Biochemist: The target is the HPt domain-containing protein from Fibrisoma, and the binder is an antibody Fv with a VH and a VL, each numbered sequentially along its own chain.
Target sequence: MTPQNQDTQQLMTVTLQGLQGDVTTLAPQANDLIEQWNKVLGEGYDTRDDVADELYQLKRVLAEGRIAQIASSLHTLCKLTRRAADTADEDTAAQLRQLADTLDDASARIAQSR
Starting design: VH: QVQLVQSGAEVKKPGSSVKVSCKASGGTFSSNIFSWVRQAPGQGLEWMGWIVPNIGETNYAQKFQGRVIITADESSNTAYMELNSLKSEDTAVYYCAKEGYIRDYDSGEVYYVGLDIWGQGTMVTVSS VL: DIVLTQTPLSLPVSLGDQASISCRSSQSLTYNGGINFLHWYLQKPGQSPKLLIYKGSNRLSGVPDRFSGSGSGTDFTLKISRVEAEDLGVYFCSQDYQDSPITFGAGTKLELK

In silico complex, binder last:
């Protein structure tokens, strides 16, 4: 498994673990999540600035406990991750699409939990 | 920079429906949350509901539950509010408004600021 | 629903006066030890409402510094240090605490004596 694939798998694991319970408890871990997102999506992709903007928004809405906005931000990150996958090599693209599906599933679950 | 332009005034009969549009320009549509707020003549502001266009989620005030349908069309950057079974008490100006955020590009921080941009309002008159 | 009670409902002033408007909430609007989900709007005659103060005390860009917001929990205040003619109109407080239905106060009409 390449270093980037390991980072993508770790991000998926942390995201799934953080989203299994009450999403408002994720706020203390937001900086760690943002750091791991930057490892996966912050370099080498045309979406870099859009990802950075969305990560700062996600940090804010987590801190404010805004469930619908958290769900919306996760869905936007899903779209950005899929766009990055379209320009990645085959192995990385497969991992990025799996991450995007995880984000979309989490976004839907969180939106329904309101 | 962002502008919300609403459809024109309408005169309706009791028992009918109205659908008001709100077109966003000069910014991002799908990542915003849009509220509908009405104001009867000489009265205060009454929130009706919101929509999150990119995930399709809505939230309605209990008073309007079952009569209001809020939708969005991402391809046209337009939100809609439909109010059914109209009564004379529904005579009001109907506003769309978006939830706002401010980016500080130097720090990268984002600040939520409430309903920062409002449409011009659409007068709906319900009379026999 | 979270009820917001504004006082006074009518506030006659002379230009240059200080004005103070209260908004009391039926439950705390303070989240996570310091985030206040209370906002102030001004509606001038014939216009849409405009946001002035967000999160209790923060002025939106372009709002004059004679406007100040304060408070936390259930009690919030908007002050205007020197009323000008352009400040006349109806002031609304509003809350958007988490995902609760958004509510508004009944409004305070700031008008000339």
């Amino acid at each position: 498994m390449t270093p980037q694939n390991q980072d993508t798998q770790q991000l998926m694991t942390v995201t799934l673990q953080g989203l299994q319970g009450d999403v408002t408890t994720l706020a203390p871990q937001a900086n760690d999540l943002i750091e791991q997102w930057n490892k996966v999506l912050g370099e080498g992709y045309d979406t870099r600035d859009d990802v950075a903007d969305e990560l700062y928004q996600l940090k804010r809405v987590l801190a404010e406990g805004r469930i619908a906005q958290i769900a919306s931000s996760l869905h936007t990150l899903c779209k950005l991750t899929r766009r990055a996958a379209d320009t990645a090599d085959e192995d990385t693209a497969a991992q990025l699409r799996q991450l995007a599906d995880t984000l979309d599933d989490a976004s839907a679950r969180i939106a329904q939990s309101r | 920079q962002v502008q919300l332009v609403q459809s024109g005034a309408e005169v309706k009969k009791p028992g009918s429906s109205v659908k008001v549009s709100c077109k966003a320009s000069g910014g991002t549509f799908s990542s915003n949350i849009f509220s509908w707020v009405r104001q009867a003549p000489g009265q205060g502001l009454e929130w009706m509901g919101w929509i999150v266009p990119n995930i399709g989620e809505t939230n309605y005030a209990q008073k309007f539950q079952g009569r209001v349908i809020i939708t969005a069309d991402e391809s046209s950057n337009t939100a809609y509010m439909e109010l059914n079974s109209l009564k004379s008490e529904d005579t009001a100006v109907y506003y769309c408004a978006k939830e706002g955020y401010i980016r500080d590009y130097d720090s990268g921080e984002v600040y939520y600021v409430g309903l920062d941009i409002w449409g011009q309002g659409t007068m709906v008159t319900v009379s026999s | 629903d979270i009820v917001l009670t504004q006082t006074p409902l009518s506030l006659p002033v002379s230009l240059g006066d200080q004005a103070s408007i209260s908004c009391r909430s039926s439950q705390s609007l303070t989240y996570n030890g310091g985030i206040n989900f209370l906002h102030w709007y001004l509606q001038k005659p014939g216009q849409s409402p405009k946001l002035l103060i967000y999160k209790g005390s923060n002025r939106l860009s372009g709002v004059p510094d004679r406007f100040s917001g304060s408070g936390s929990g259930t009690d919030f205040t908007l002050k205007i240090s020197r009323v000008e003619a352009e400040d006349l109109g109806v002031y609304f407080c509003s809350q958007d605490y988490q995902d609760s239905p958004i509510t508004f106060g009944a409004g305070t009409k700031l008008e000339l004596k």
Every structure and binding effect discussed here is a computed estimate, and only experiments could confirm it. The starting design is the first template. What happens in the mutant with VH I55L and T58L?

Structural biologist: Both residues sit in CDR-H2. In the template, Ile55 packs against target Ala71, Ser72 and His75, while the backbone of Thr58 hydrogen-bonds to target Arg114. The double substitution is predicted to impair binding strongly, so the template stays. No reliable pose emerges, which leaves no new contacts to read. Leucine is as greasy as isoleucine but shaped differently, so a poorer fit at 55 is possible; the pair doesn't show which change matters.

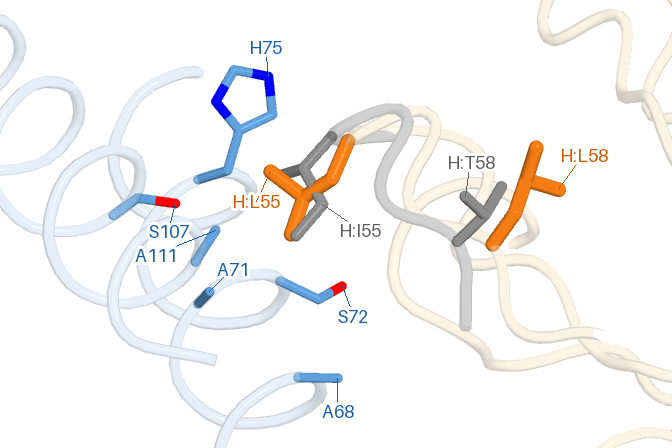
VH I55L and T58L, with the old side chains in gray, the new ones in orange and target residues including Ala71, Ser72 and His75 in blue. The close-ups each come from a single predicted structure, whose polar contacts are dashed; the description keeps to bonds found in a majority of the models.

Biochemist: Now VH I33L in CDR-H1 with W50E in CDR-H2. What do the original residues do?

Structural biologist: Ile33 packs on target Gln69, and Trp50 covers target Ala68 and Arg114. This mutant is predicted to impair binding, and the template is kept. Leu33 only grazes Gln69. Glu50 forms a salt bridge with Arg114 but gives up Ala68, and the Thr58 backbone bond to Arg114 disappears. One new charge pair probably doesn't repay the lost aromatic packing, though I33L may contribute too.

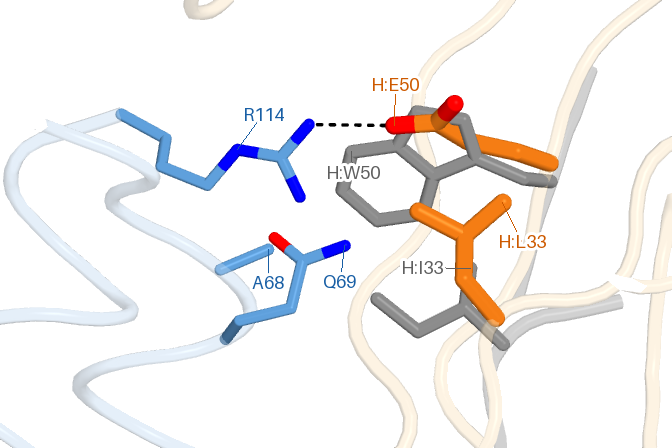
VH W50E and I33L beside target Ala68, Gln69 and Arg114.

Biochemist: Next, VH Y112D in CDR-H3 together with VL K55F in CDR-L2.

Structural biologist: Tyr112 makes only slight contact with target Glu64, Arg66 and Gln69. VL Lys55 has a salt bridge with target Glu64 but lies near the like-charged Arg60. Predicted binding is about the same, so neither substitution is carried forward. Asp112 gains salt bridges with Arg60 and Arg66 but sits close to acidic Glu64, and Phe55 loses the lysine's salt bridge. These charge gains and losses may roughly cancel.

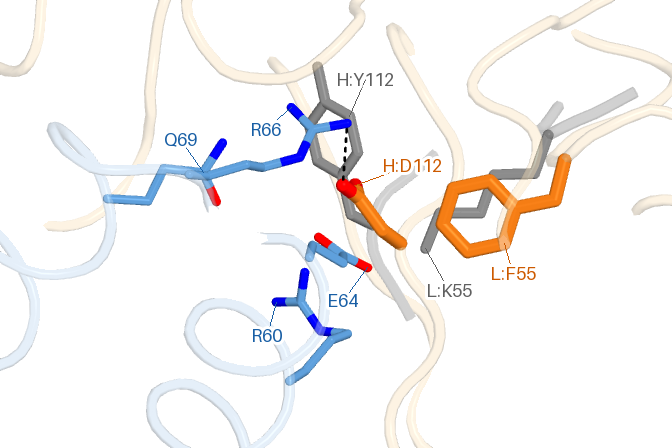
VH Y112D and VL K55F near target Arg60, Glu64, Arg66 and Gln69.

Biochemist: What about VH Y105S in CDR-H3 with VL Q98V in CDR-L3?

Structural biologist: Tyr105 has no steady contact with the target, and VL Gln98 lightly touches target Glu64, Gly65 and Arg66. The mutant is predicted to leave binding essentially unchanged, and the template stands. Ser105 is equally detached, while Val98 still brushes Glu64 and Gly65. With so little contact at either position, a small effect is unsurprising.

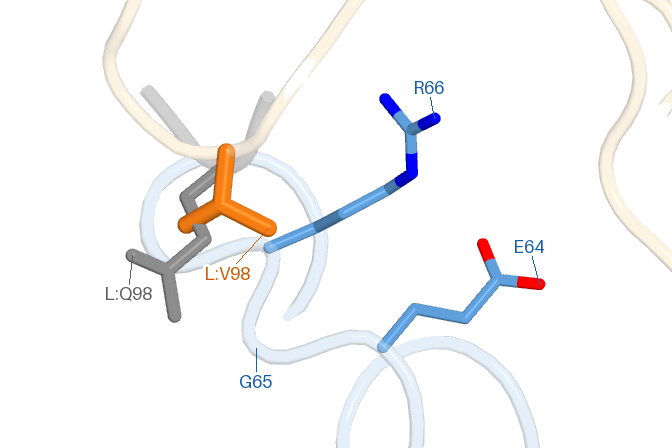
VL Q98V near target Glu64, Gly65 and Arg66.

Biochemist: Then VH N54H in CDR-H2, paired with VL Y31V in CDR-L1?

Structural biologist: The Asn54 side chain hydrogen-bonds to target Ser72, including its backbone, and to Thr76, and it packs on His75. VL Tyr31 packs on target Glu64 and Gly65. Together the substitutions are predicted to impair binding severely, so the template remains. There is again no dependable pose to inspect. Histidine is bulkier than asparagine and may not fit the same polar network, but Y31V could share the blame.

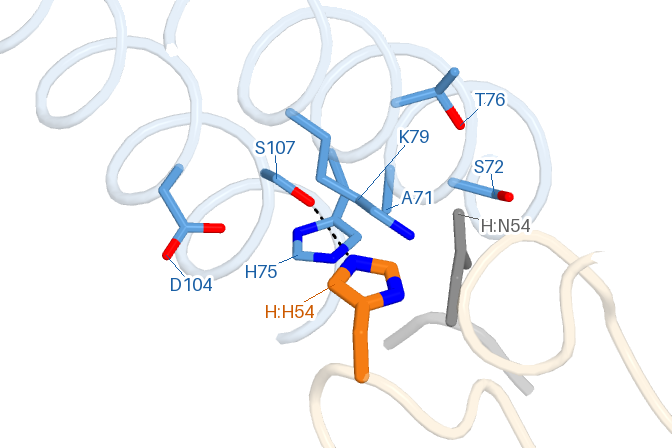
VH N54H near target residues including Ser72, His75 and Thr76.

Biochemist: Two CDR-H3 substitutions come next: VH E99D and V110F.

Structural biologist: Glu99 has a salt bridge with target Arg66 and a hydrogen bond to Gln69. Val110 packs on target Tyr56, and its backbone bonds to Arg60. This mutant is predicted to improve binding and becomes the template, with both substitutions carried forward. Asp99 keeps Gln69 but loses the Arg66 salt bridge. Phe110 keeps its old contacts and adds packing on Asp53. Its larger aromatic surface is a plausible source of the gain, though the two changes aren't separated.

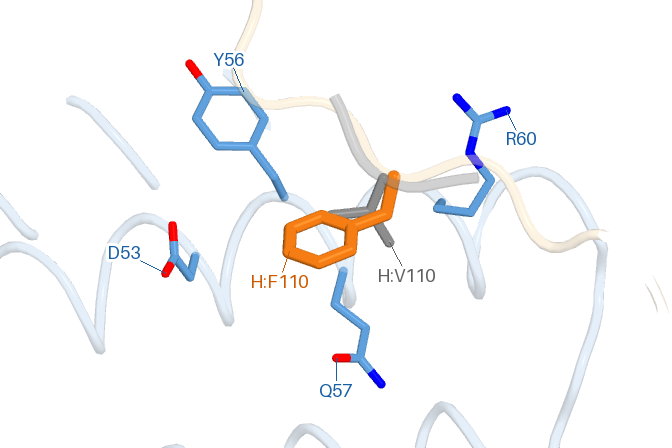
VH V110F beside target Asp53, Tyr56, Gln57 and Arg60.

Biochemist: On that template, how does VH Y112H fare with VL D99I, in CDR-L3?

Structural biologist: Tyr112 is now better engaged: it hydrogen-bonds to target Gln57 and packs on Gln57, Val61 and Gln69. VL Asp99 bonds to the backbone of target Ile67 and Ala68, packs on Ile67 and pairs with Arg114. The mutant is predicted to impair binding, so the template is unchanged. His112 packs only on Arg66, and Ile99 keeps only the Ile67 packing. Isoleucine cannot replace aspartate's charge or hydrogen bonds, a likely part of the loss.

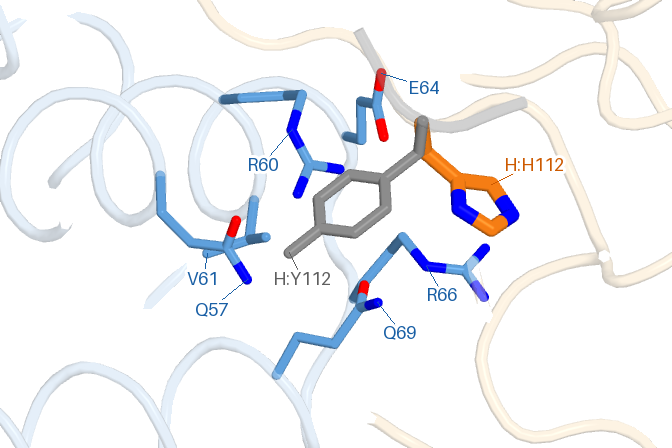
VH Y112H near target residues including Gln57, Val61, Arg66 and Gln69.

Biochemist: The same VH position again, as Y112N, with VL D96E in CDR-L3?

Structural biologist: Tyr112 has the contacts just described, and VL Asp96 forms a salt bridge with target Arg66. Predicted binding barely moves, and the template is retained. Asn112 switches to hydrogen bonds with Glu64 and Gln69. Glu96 preserves the Arg66 salt bridge, as expected when the negative charge is kept, and VH Asp99 gains one with Arg66 as well.

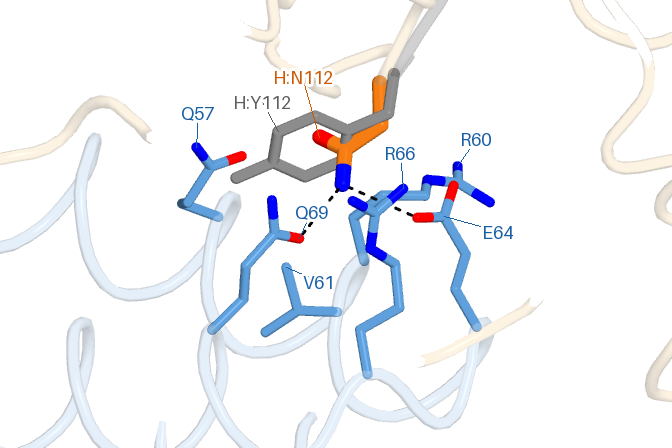
VH Y112N near target residues including Gln57, Glu64, Arg66 and Gln69.

Biochemist: Now a charge reversal in CDR-H3, VH E109R, alongside VL D96A.

Structural biologist: Glu109 forms salt bridges with target Lys59 and Arg60, and VL Asp96 holds Arg66. The mutant is predicted to impair binding strongly, and the template survives. No trustworthy pose is available. Still, Arg109 would put positive charge opposite two basic residues, and Ala96 removes a negative partner for a third, so lost charge matching is a reasonable inference for the pair.

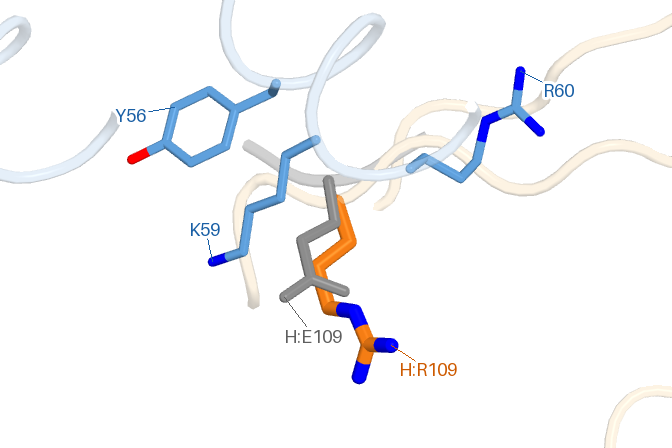
VH E109R beside target Tyr56, Lys59 and Arg60.

Biochemist: Consider VH F29Y in CDR-H1 and Y101F in CDR-H3, which differ from their parents by one hydroxyl each.

Structural biologist: Neither Phe29 nor Tyr101 has a steady target contact in the template. The mutant is predicted to improve binding, so both substitutions join the template. Tyr29 remains without contact, while Phe101 now packs on target Gln57. The less polar phenylalanine may settle there more easily. Against that, VH Arg103 loses its salt bridge with Asp53, so the contacts explain the gain only in part.

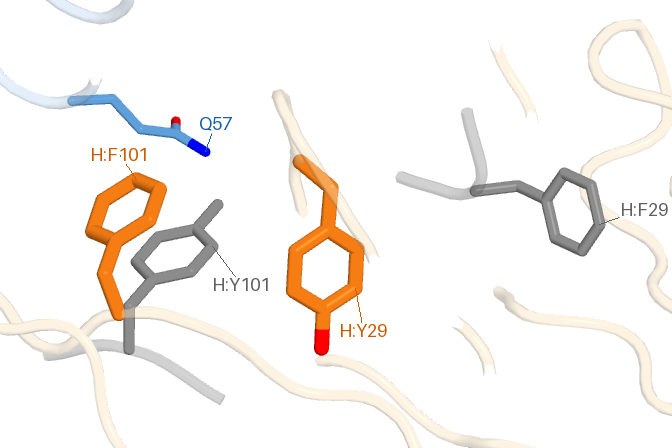
VH Y101F and F29Y, with target Gln57.

Biochemist: From this new template, what do VH S30Y in CDR-H1 and Y111R in CDR-H3 do?

Structural biologist: Ser30 lightly touches target Glu54 and Gln57, and Tyr111 packs on Arg60. The result is predicted to be about level with the template, which stays in place. Tyr30 finds no steady contact, and Arg111 merely skims Arg60. Two positive charges there offer no obvious attraction, which may be why the arginine brings no benefit.

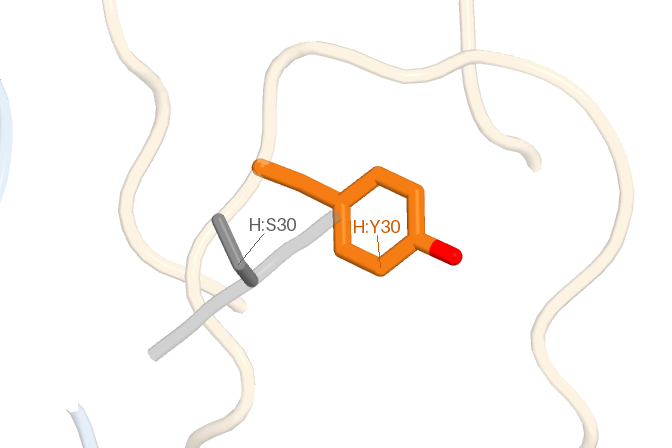
VH S30Y, with the old binder laid onto the new pose and no target residue close enough to be drawn.

Biochemist: And VH Y111H with Y112I, neighbors in CDR-H3?

Structural biologist: Tyr111 packs on target Arg60. Tyr112 hydrogen-bonds to Gln57 and Gln69 and packs on both, as well as on Arg60. The mutant is predicted to improve binding, and both substitutions enter the template. His111 has no steady contact, while Ile112 trades the hydrogen bonds for packing on Arg60 and Arg66. Nearby, VH Arg103 regains its salt bridge with Asp53 and Phe110 adds Gln57. Those neighboring gains may matter more than either new side chain, but the pair can't settle it.

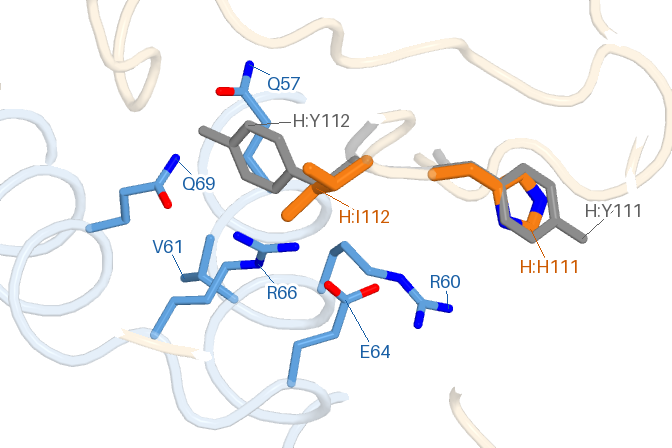
VH Y112I and Y111H near target residues including Gln57, Arg60, Arg66 and Gln69.

Biochemist: With those in place, what follows from VH N32T in CDR-H1 and N59E in CDR-H2?

Structural biologist: Asn32 has no steady contact, and Asn59 just reaches target Arg114. Predicted binding stays about the same, so the template is not replaced. Thr32 touches Gln69 faintly, and Glu59 forms a salt bridge with Arg114. The opposite charges pair as expected, yet the contacts don't show why this brings no net gain.

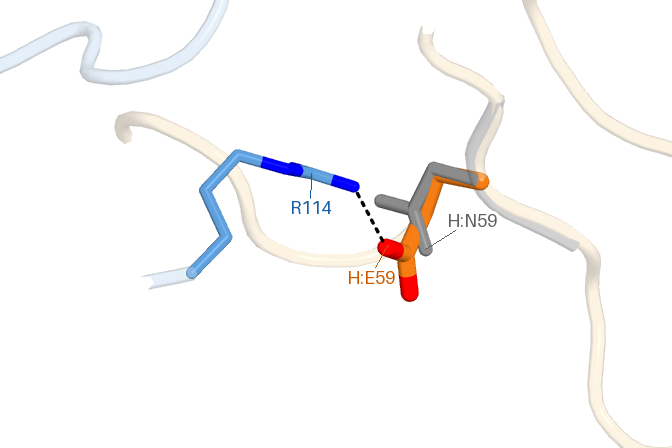
VH N59E beside target Arg114.

Biochemist: Last pair: VL Y31I and F37L, both in CDR-L1.

Structural biologist: Tyr31 packs on target Glu64, and Phe37 packs on Glu64 and Arg66. The mutant is predicted to bind about as well as the template, so it isn't adopted. Ile31 still packs on Glu64, whereas Leu37 barely reaches Glu64 or Arg66. Some greasy contact persists without the aromatic rings, which may be enough here.

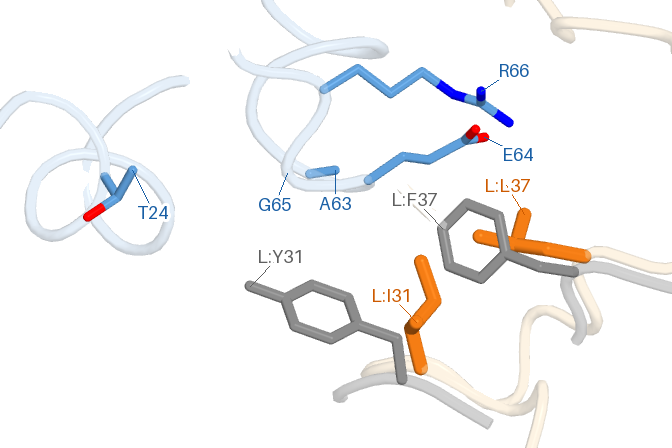
VL Y31I and F37L near target residues including Ala63, Glu64 and Arg66.

Biochemist: Which design is the best overall, then?

Structural biologist: The template from Y111H and Y112I. It carries six VH substitutions, F29Y, E99D, Y101F, V110F, Y111H and Y112I, and an unchanged VL. It is predicted to bind far better than the starting design, with moderate confidence in the interface.
Final design: VH: QVQLVQSGAEVKKPGSSVKVSCKASGGTYSSNIFSWVRQAPGQGLEWMGWIVPNIGETNYAQKFQGRVIITADESSNTAYMELNSLKSEDTAVYYCAKDGFIRDYDSGEFHIVGLDIWGQGTMVTVSS VL: DIVLTQTPLSLPVSLGDQASISCRSSQSLTYNGGINFLHWYLQKPGQSPKLLIYKGSNRLSGVPDRFSGSGSGTDFTLKISRVEAEDLGVYFCSQDYQDSPITFGAGTKLELK

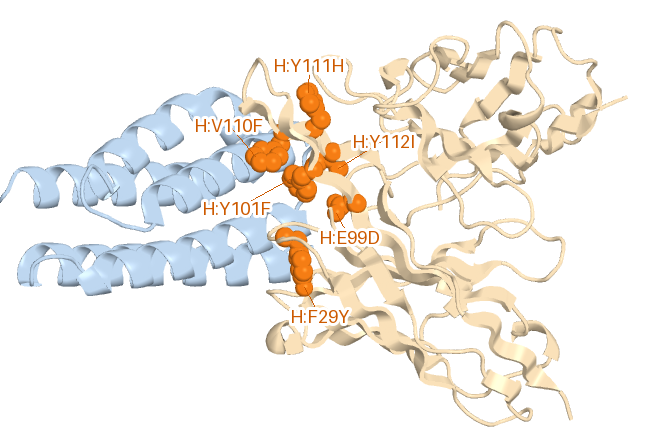
The whole final complex, with the target in pale blue, the binder in pale orange and the side chains that differ from the start as orange spheres.

Biochemist: What does this target want from a binder?

Structural biologist: The predictions favor matching its basic patches with acid. VH Glu109 faces Lys59 and Arg60, VL Asp96 faces Arg66, and VL Asp99 reaches Arg114 and the backbone at Ile67 and Ala68. Glutamate seems tolerated at VL 96; E109R with D96A, and D99I with Y112H, are best avoided.

In CDR-H2, they favor keeping Trp50 and Ile55 for packing, Asn54 for hydrogen bonds around Ser72 and Thr76, and Thr58, whose backbone meets Arg114. Every pair that altered one of these four is predicted to bind worse, though no change was tested alone.

In CDR-H3, aromatic residues at 101 and 110 look favorable beside Tyr56 and Gln57, and Asp99 can hold Gln69. Position 112 is less clear: isoleucine appears in an improved pair, aspartate and asparagine in neutral ones, and histidine in a worse one. VL 31 and 37 seem to need only modest nonpolar packing on Glu64, since Y31I with F37L changes little. Finally, a new salt bridge is no guarantee: W50E and N59E each gain one with Arg114, and neither mutant is predicted to improve binding.